# Reading the interface between a minibinder and MraZ

The target is the transcriptional regulator MraZ from Roseiflexus sp.: MFLGEYEHTIDDKGRLAIPARFRDALNEGVVITRGFDKCLMGFPRSVWEELARQVSSLPIGSEETRQLQRMLFSGAADMTLDRQGRILIPQNLREFAELGDQAIIAGLNRHFEIWAPRRWQNVLSAMDANASLFAQKLAELRF

The starting design is a 72-residue minibinder: SGSVNSPLGAVFKFQAELVFEDPDNPNESEEEKRRKRERAEAKVEKFLELYDENRGEGISYSAFLHFLARAQ

In silico complex, binder last:
Amino acid sequence: MFLGEYEHTIDDKGRLAIPARFRDALNEGVVITRGFDKCLMGFPRSVWEELARQVSSLPIGSEETRQLQRMLFSGAADMTLDRQGRILIPQNLREFAELGDQAIIAGLNRHFEIWAPRRWQNVLSAMDANASLFAQKLAELRF
Amino acid sequence: SGSVNSPLGAVFKFQAELVFEDPDNPNESEEEKRRKRERAEAKVEKFLELYDENRGEGISYSAFLHFLARAQ
């Protein structure tokens, strides 16, 4: 279970320490890929395999499907944590998410995201700006 | 790119299901796991309808996904 948000440094080689609370769920390996916003997504390898199976089963004749598959698969990096609990973020992914020497690691239960701190503040602001609307609509849906 | 019925919508659904599912109860029976998954899927479908209705108002996917996670 990936909960909370953590700010960690990225070293000169592009290594990012994973929060200690997240590491047990990543013992099998982790896949890092491009997110749908200017961020990265991180998945335990088994969770990534579930996503990959579903995306691979989509109709290939659709240009939209091919674009999605390129976005998710062509930049994906499969790795394991090092002895210090760090991942190596490839330069192309660091450039995509505009990561500098700081990153926000934000949990999403069974996966997580990696954000530049300034871009994460935009996410928080957008959530605040829409909280009343979504709370109203969620009450209608009875979560 | 577009609607919850597109290829991108399938990935949105998958990610939202990951947010709603409790991945860890080793003592659950297979029937309990199935029912929990079915309830999560139903919630996700309703929530994605809300996103689709409001996406034209400039709401980013990431803000929506994190809002969903916090609503748990």

Binder helix 1 lies against target Phe36, Phe43, Val47 and Leu51 and reaches the stretch from Leu108 to His111. Binder helices 2 and 3 meet the target around Met127, Phe134, Lys137 and Leu141. All structures and binding outcomes here come from computation, not measurement. Each variant is built on the best design so far, the incumbent, and every mutation is in the binder.

## Asparagine 54 to isoleucine

Relative to the starting design, this mutation makes the predicted interaction much stronger. Asn54, in helix 2, only grazes target Leu133, while isoleucine also brushes Phe134 and Lys137. A nonpolar side chain probably suits these greasy neighbours, and binder Glu53 gains a salt bridge to target Lys137, which may contribute. Ile54 is carried forward.

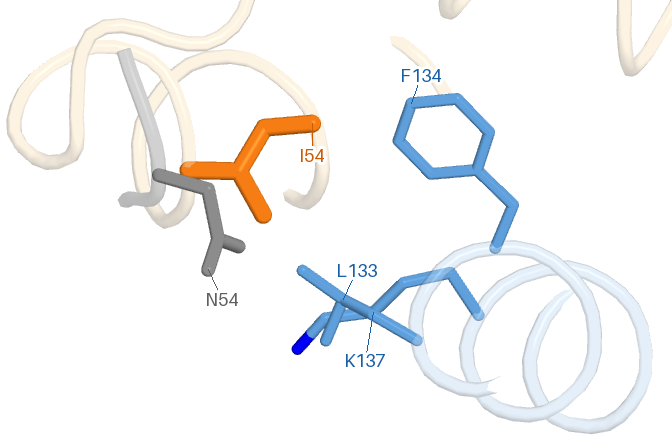
Asparagine 54 (gray) to isoleucine (orange), with target Leu133, Phe134 and Lys137 in blue. The close-ups each come from a single predicted structure, whose polar contacts are dashed; the text counts only contacts that most of the models share.

## Phenylalanine 67 to alanine

Following this mutation, the target is expected to be bound better than by the incumbent. Phe67, in helix 3, rests against target Met127, Phe134 and Ala135, whereas alanine touches only Phe134. Improving with less contact suggests that the ring was crowding the interface. Ala67 is kept.

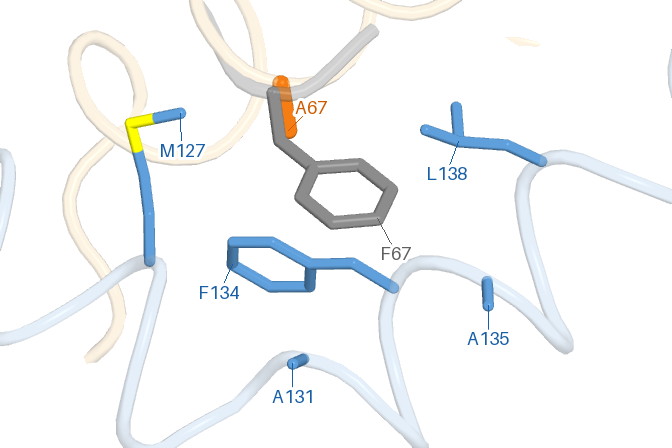
Phenylalanine 67 to alanine, near target Met127, Phe134 and Ala135.

## Phenylalanine 12 to leucine, glutamine 15 to leucine, glutamate 21 to aspartate, isoleucine 59 to tyrosine

This set is flagged for a predicted loss of affinity. Leu15 gives up glutamine's hydrogen bonds to target His111 and Glu113, and Tyr59 loses isoleucine's contact with target Phe134. Positions 12 and 21 keep their partners, so 15 and 59 are likelier causes, though neither is isolated.

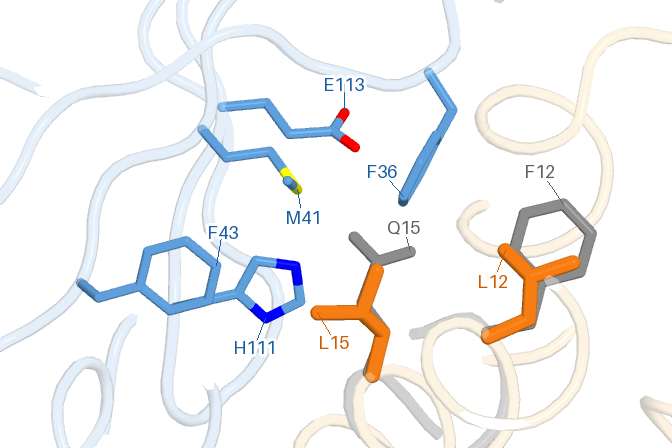
Glutamine 15 and phenylalanine 12 to leucine, near target Phe36, His111 and Glu113.

## Glutamate 21 to tyrosine, lysine 46 to valine, phenylalanine 64 to leucine, alanine 67 to methionine

Put simply, this variant is predicted to stick far less tightly than the incumbent. Two salt bridges disappear, from Glu21 to target Arg110 and from Lys46 to target Glu140. Leu64 falls short of target Lys137 and Leu138, while Met67 restores bulk where trimming helped. Any of these could contribute.

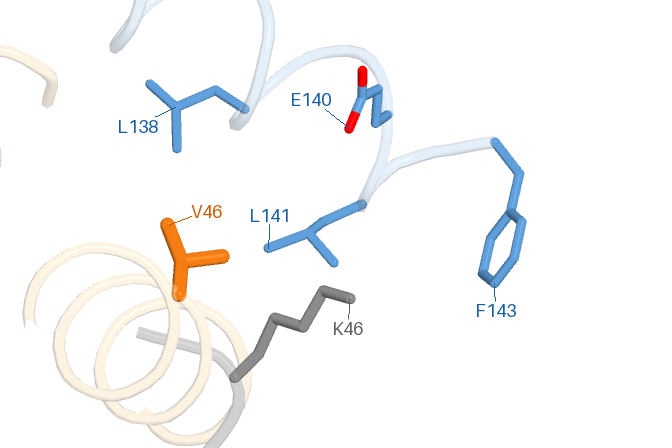
Lysine 46 to valine, near target Glu140, Leu141 and Phe143.

## Glutamate 17 to arginine

Relative to the incumbent, this charge reversal weakens the modelled interaction. Glu17, in helix 1, has no stable partner on the target, whereas arginine forms a salt bridge with target Glu50. That looks favorable, so the contacts do not explain the loss.

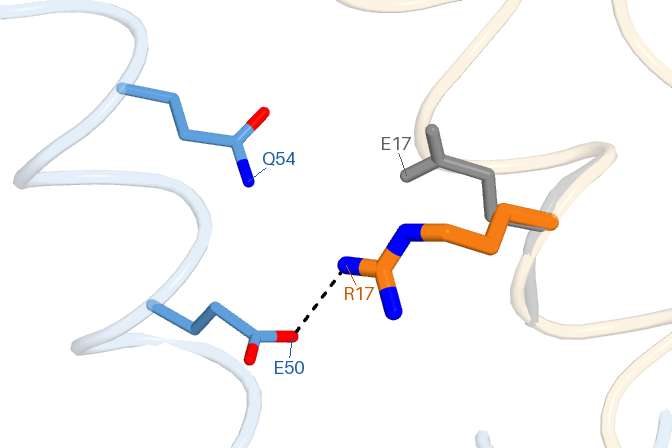
Glutamate 17 to arginine, near target Glu50 and Gln54.

## Leucine 18 to aspartate

After this mutation, predicted binding is far worse than the incumbent's. Leu18, in helix 1, nestles against target Phe43, Val47, Arg110 and His111. Aspartate adds hydrogen bonds and a salt bridge to target Arg110 but abandons Phe43 and Val47. The new bonds probably cannot repay the lost packing and the cost of stripping water from a charge.

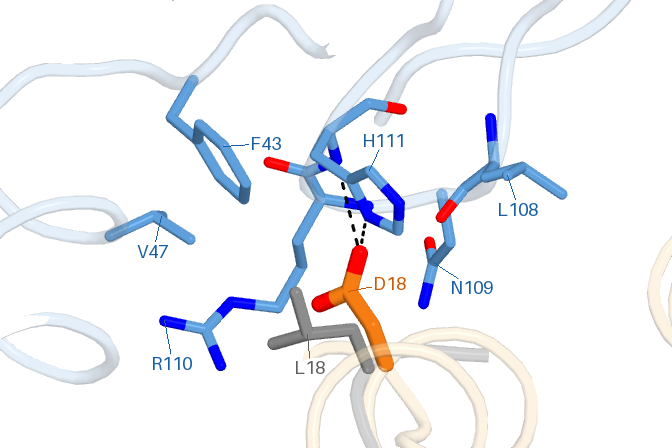
Leucine 18 to aspartate, near target Phe43, Val47, Arg110 and His111.

## Serine 3 to leucine

This mutation registers as probably neutral for computed affinity. Neither side chain makes lasting contact with the target from this loop, consistent with the lack of effect. The incumbent stays.

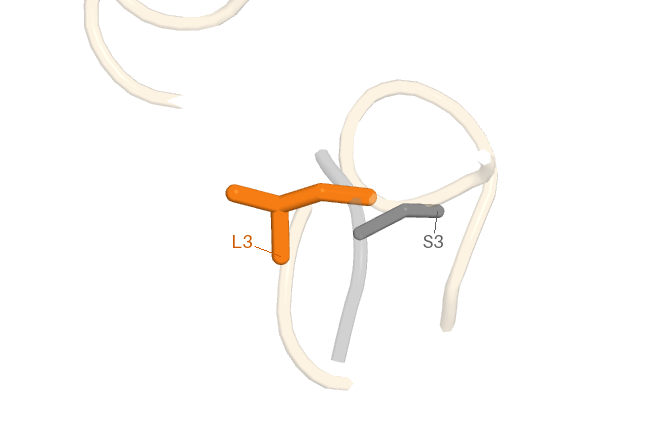
Serine 3 to leucine, with no target residue close enough to draw.

## Glutamine 15 to leucine, tyrosine 61 to phenylalanine, phenylalanine 64 to glutamine, alanine 67 to phenylalanine

In short, this variant is expected to hold on far less tightly than the incumbent. Polar Gln64 only skims target Phe134, where the ring lay against Phe134, Lys137 and Leu138. Position 15 again loses its hydrogen bonds and the bulky ring returns at 67, while 61 still just grazes target Asp37. The blame cannot be apportioned.

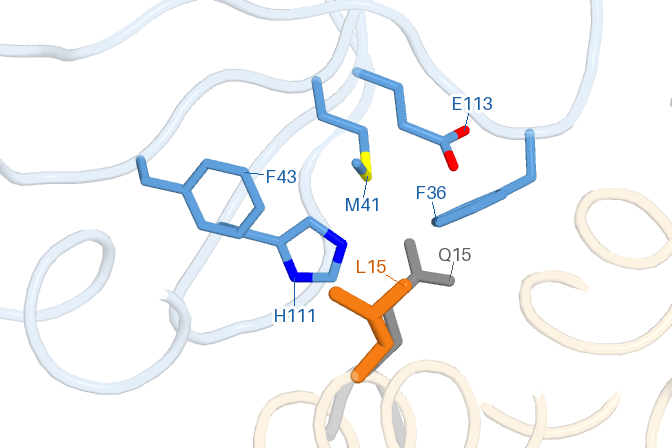
Glutamine 15 to leucine, near target Phe36, Met41, Phe43 and His111.

## Histidine 66 to isoleucine

Compared with the incumbent, this mutation makes the predicted interaction much weaker. His66, in helix 3, touches target Leu108, Trp120 and Met127 and hydrogen-bonds to Glu113. Isoleucine retains only Trp120 and Met127, suggesting that this spot rewards a ring that both packs and hydrogen-bonds.

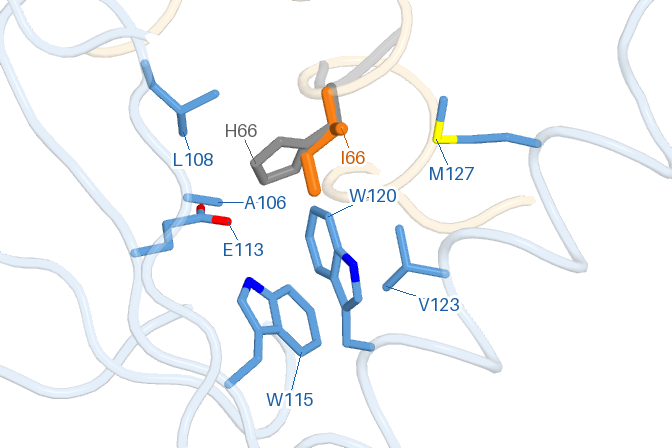
Histidine 66 to isoleucine, near target Leu108, Glu113, Trp120 and Met127.

## Glutamine 15 to histidine, valine 19 to isoleucine, lysine 46 to valine, isoleucine 59 to tyrosine

Following these mutations, the target is predicted to be bound far worse than by the incumbent. His15, although polar, does not reproduce glutamine's bonds to target His111 and Glu113. Positions 19, 46 and 59 also lose target Leu108, Glu140 and Phe134, respectively. The damage may be cumulative.

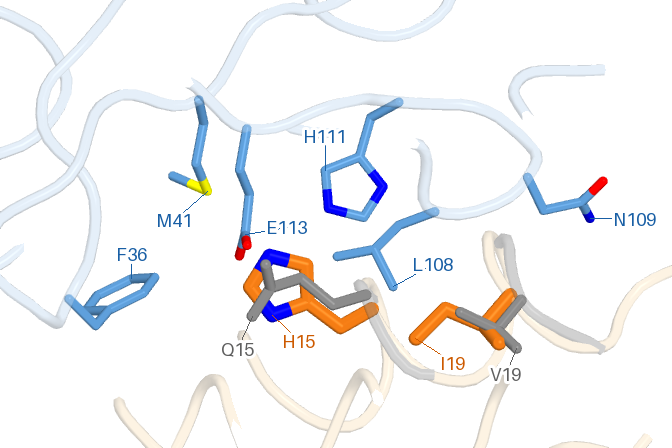
Glutamine 15 to histidine and valine 19 to isoleucine, near target Leu108, His111 and Glu113.

## Proline 7 to tryptophan, phenylalanine 14 to isoleucine, alanine 63 to tyrosine, arginine 70 to threonine

The flag here is a large predicted affinity loss. In the incumbent, Pro7 meets target Glu64 and Thr65, Phe14 covers the target helix around Leu51, Ala63 touches target Phe134, and Arg70 pairs with target Glu5. The variant cannot be placed reliably on the target, so its contacts and the cause remain unknown.

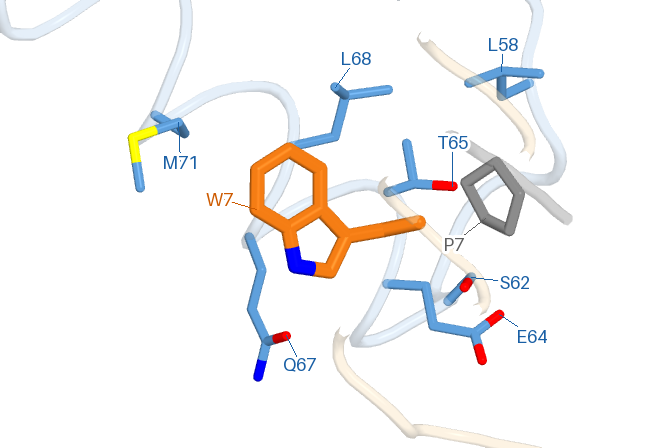
Proline 7 to tryptophan, with target Glu64, Thr65 and Leu68.

## Glutamate 21 to phenylalanine, leucine 50 to tryptophan, glutamate 53 to tryptophan, alanine 67 to leucine

Put simply, this greasier binder is modelled as sticking far less tightly than the incumbent. Phe21 and Trp53 still touch target Arg110 and Lys137 but cannot form the glutamates' salt bridges. Trp50 trades target Glu140 for Leu138, and Leu67 reaches target Met127. Lost charge pairing and crowding are both plausible causes.

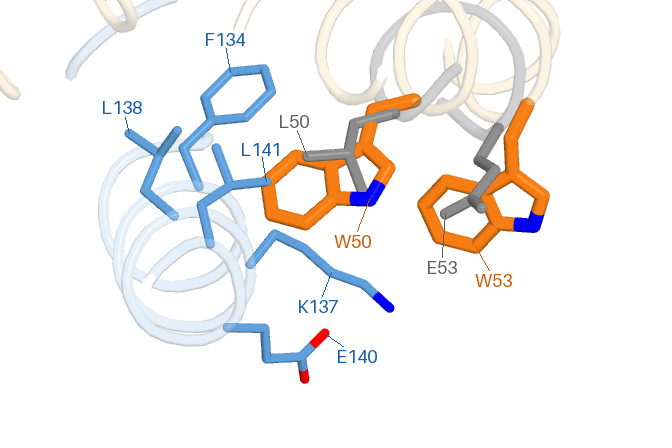
Leucine 50 and glutamate 53 to tryptophan, near target Lys137, Leu138 and Leu141.

## Alanine 67 to valine

Relative to the incumbent, this small enlargement greatly weakens the computed interaction. Valine adds target Met127 and Leu138 to alanine's Phe134 contact, but binder Phe47 loses target Leu138 and binder Gln15 loses target Met41 and Glu113. Valine branches next to the backbone and suits helices less well, so it may disturb how the binder sits.

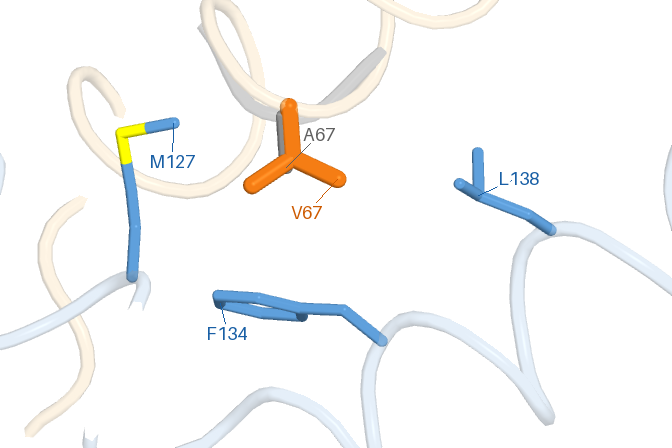
Alanine 67 to valine, near target Met127, Phe134 and Leu138.

## Phenylalanine 64 to tyrosine

With this mutation, the target is expected to be bound less well than by the incumbent. Tyr64 keeps target Phe134 but loses Lys137 and Leu138, and binder Lys46 loses its salt bridge to target Glu140. The added hydroxyl probably fits poorly in this largely nonpolar space.

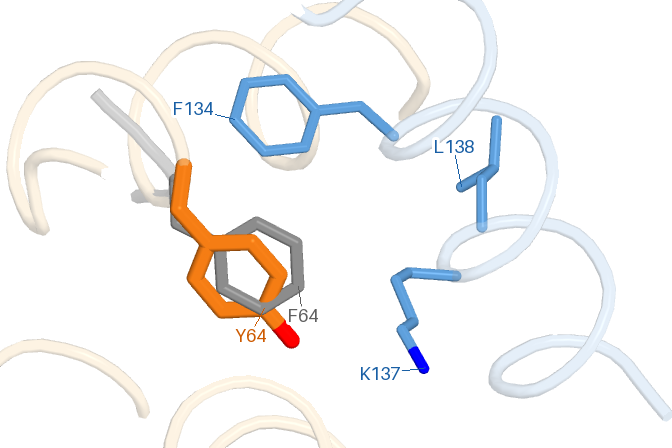
Phenylalanine 64 to tyrosine, near target Phe134, Lys137 and Leu138.

## Glutamine 15 to leucine, glutamate 21 to aspartate, lysine 46 to valine, alanine 67 to phenylalanine

This combination draws a flag for lower predicted affinity. Leu15 exchanges hydrogen bonds for nonpolar contact, Asp21 and Val46 lack the salt bridges to target Arg110 and Glu140, and Phe67 again meets target Met127. Asp21 kept its bridge in an earlier variant, so its effect seems to depend on context.

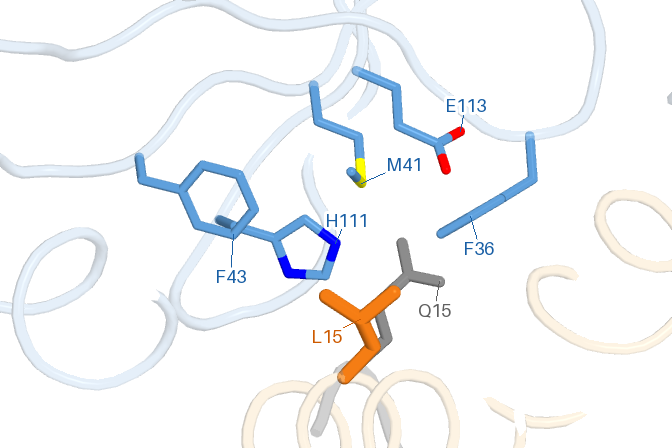
Glutamine 15 to leucine, near target Phe36, Met41 and Phe43.

## Serine 3 to leucine, glutamate 17 to arginine, valine 44 to glycine, tyrosine 61 to phenylalanine

In plain terms, this variant is predicted to stick more tightly than the incumbent. Arg17 pairs with target Glu50, positions 3 and 44 still lack stable target contacts, and Phe61 grazes target Asp37 as tyrosine did. Alone, Arg17 was unfavorable and Leu3 neutral, which points to Gly44, Phe61 or the combination, but the contacts offer no clear explanation. All four are carried forward.

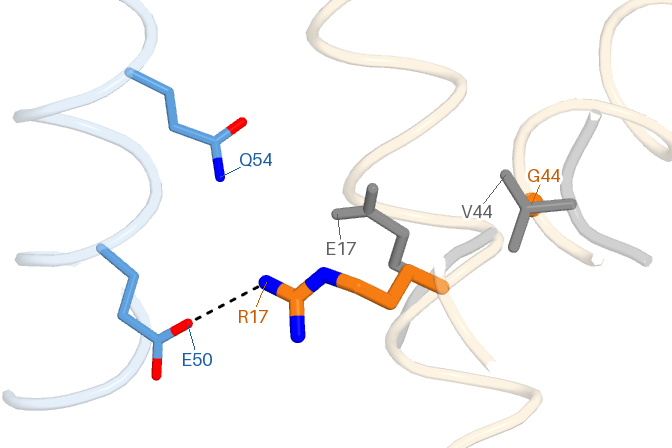
Glutamate 17 to arginine and valine 44 to glycine, with target Glu50 and Gln54.

## Proline 7 to isoleucine, leucine 8 to valine, glutamate 21 to glutamine, lysine 46 to arginine

Relative to the new incumbent, these mutations leave the predicted interaction about as strong. Ile7 adds contact with target Leu58 and Leu68, and Val8 stays on target Phe36. Gln21 loses the salt bridge to target Arg110 while Arg46 gains one to target Glu140. The effects may cancel, and the incumbent stays.

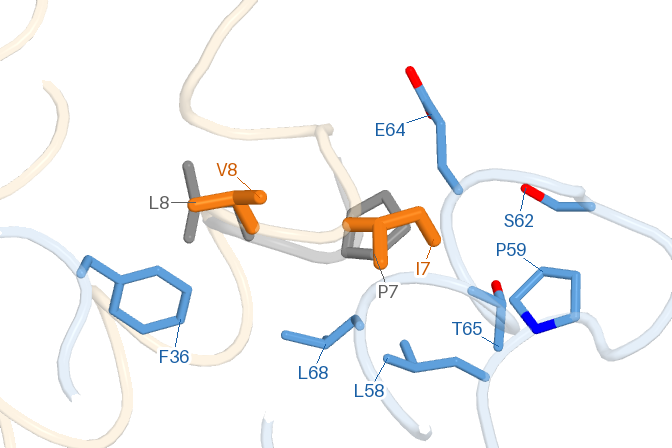
Proline 7 to isoleucine and leucine 8 to valine, near target Phe36, Leu58 and Leu68.

## The resulting design and what MraZ asks of a binder

The best design carries Leu3, Arg17, Gly44, Ile54, Phe61 and Ala67, and is predicted to bind far better than the start.

Its sequence is: SGLVNSPLGAVFKFQARLVFEDPDNPNESEEEKRRKRERAEAKGEKFLELYDEIRGEGISFSAFLHALARAQ

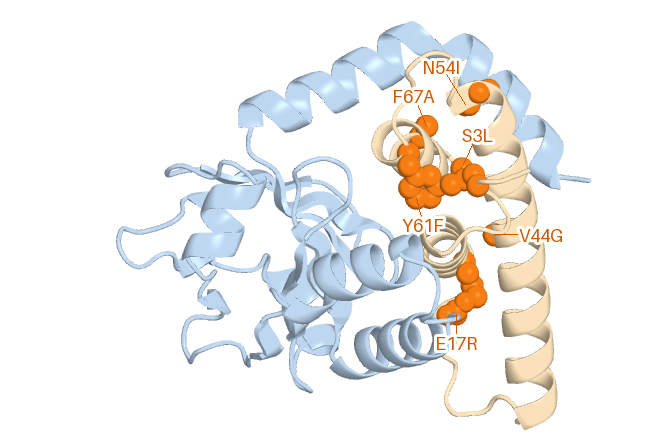
The final complex, with the target pale blue, the binder pale orange and side chains that differ from the start as orange spheres.

The predictions favor nonpolar side chains on the target's greasy patches: Leu18 against target Phe43 and Val47, and Ile54 and Phe64 around target Phe134. Beside that same ring, binder position 67 does best as alanine. Binder Val11, Phe12 and Phe14 also line the interface, though none is tested alone.

Polar groups are favored where they have specific partners, most clearly His66 with target Glu113. Combined mutations give weaker support for Gln15 at target His111 and for glutamates 21 and 53 opposite target Arg110 and Lys137.

The predictions argue against aspartate at 18, a polar group at 64, isoleucine at 66 and extra bulk at 67. On this target, an added contact or salt bridge does not by itself mean tighter predicted binding.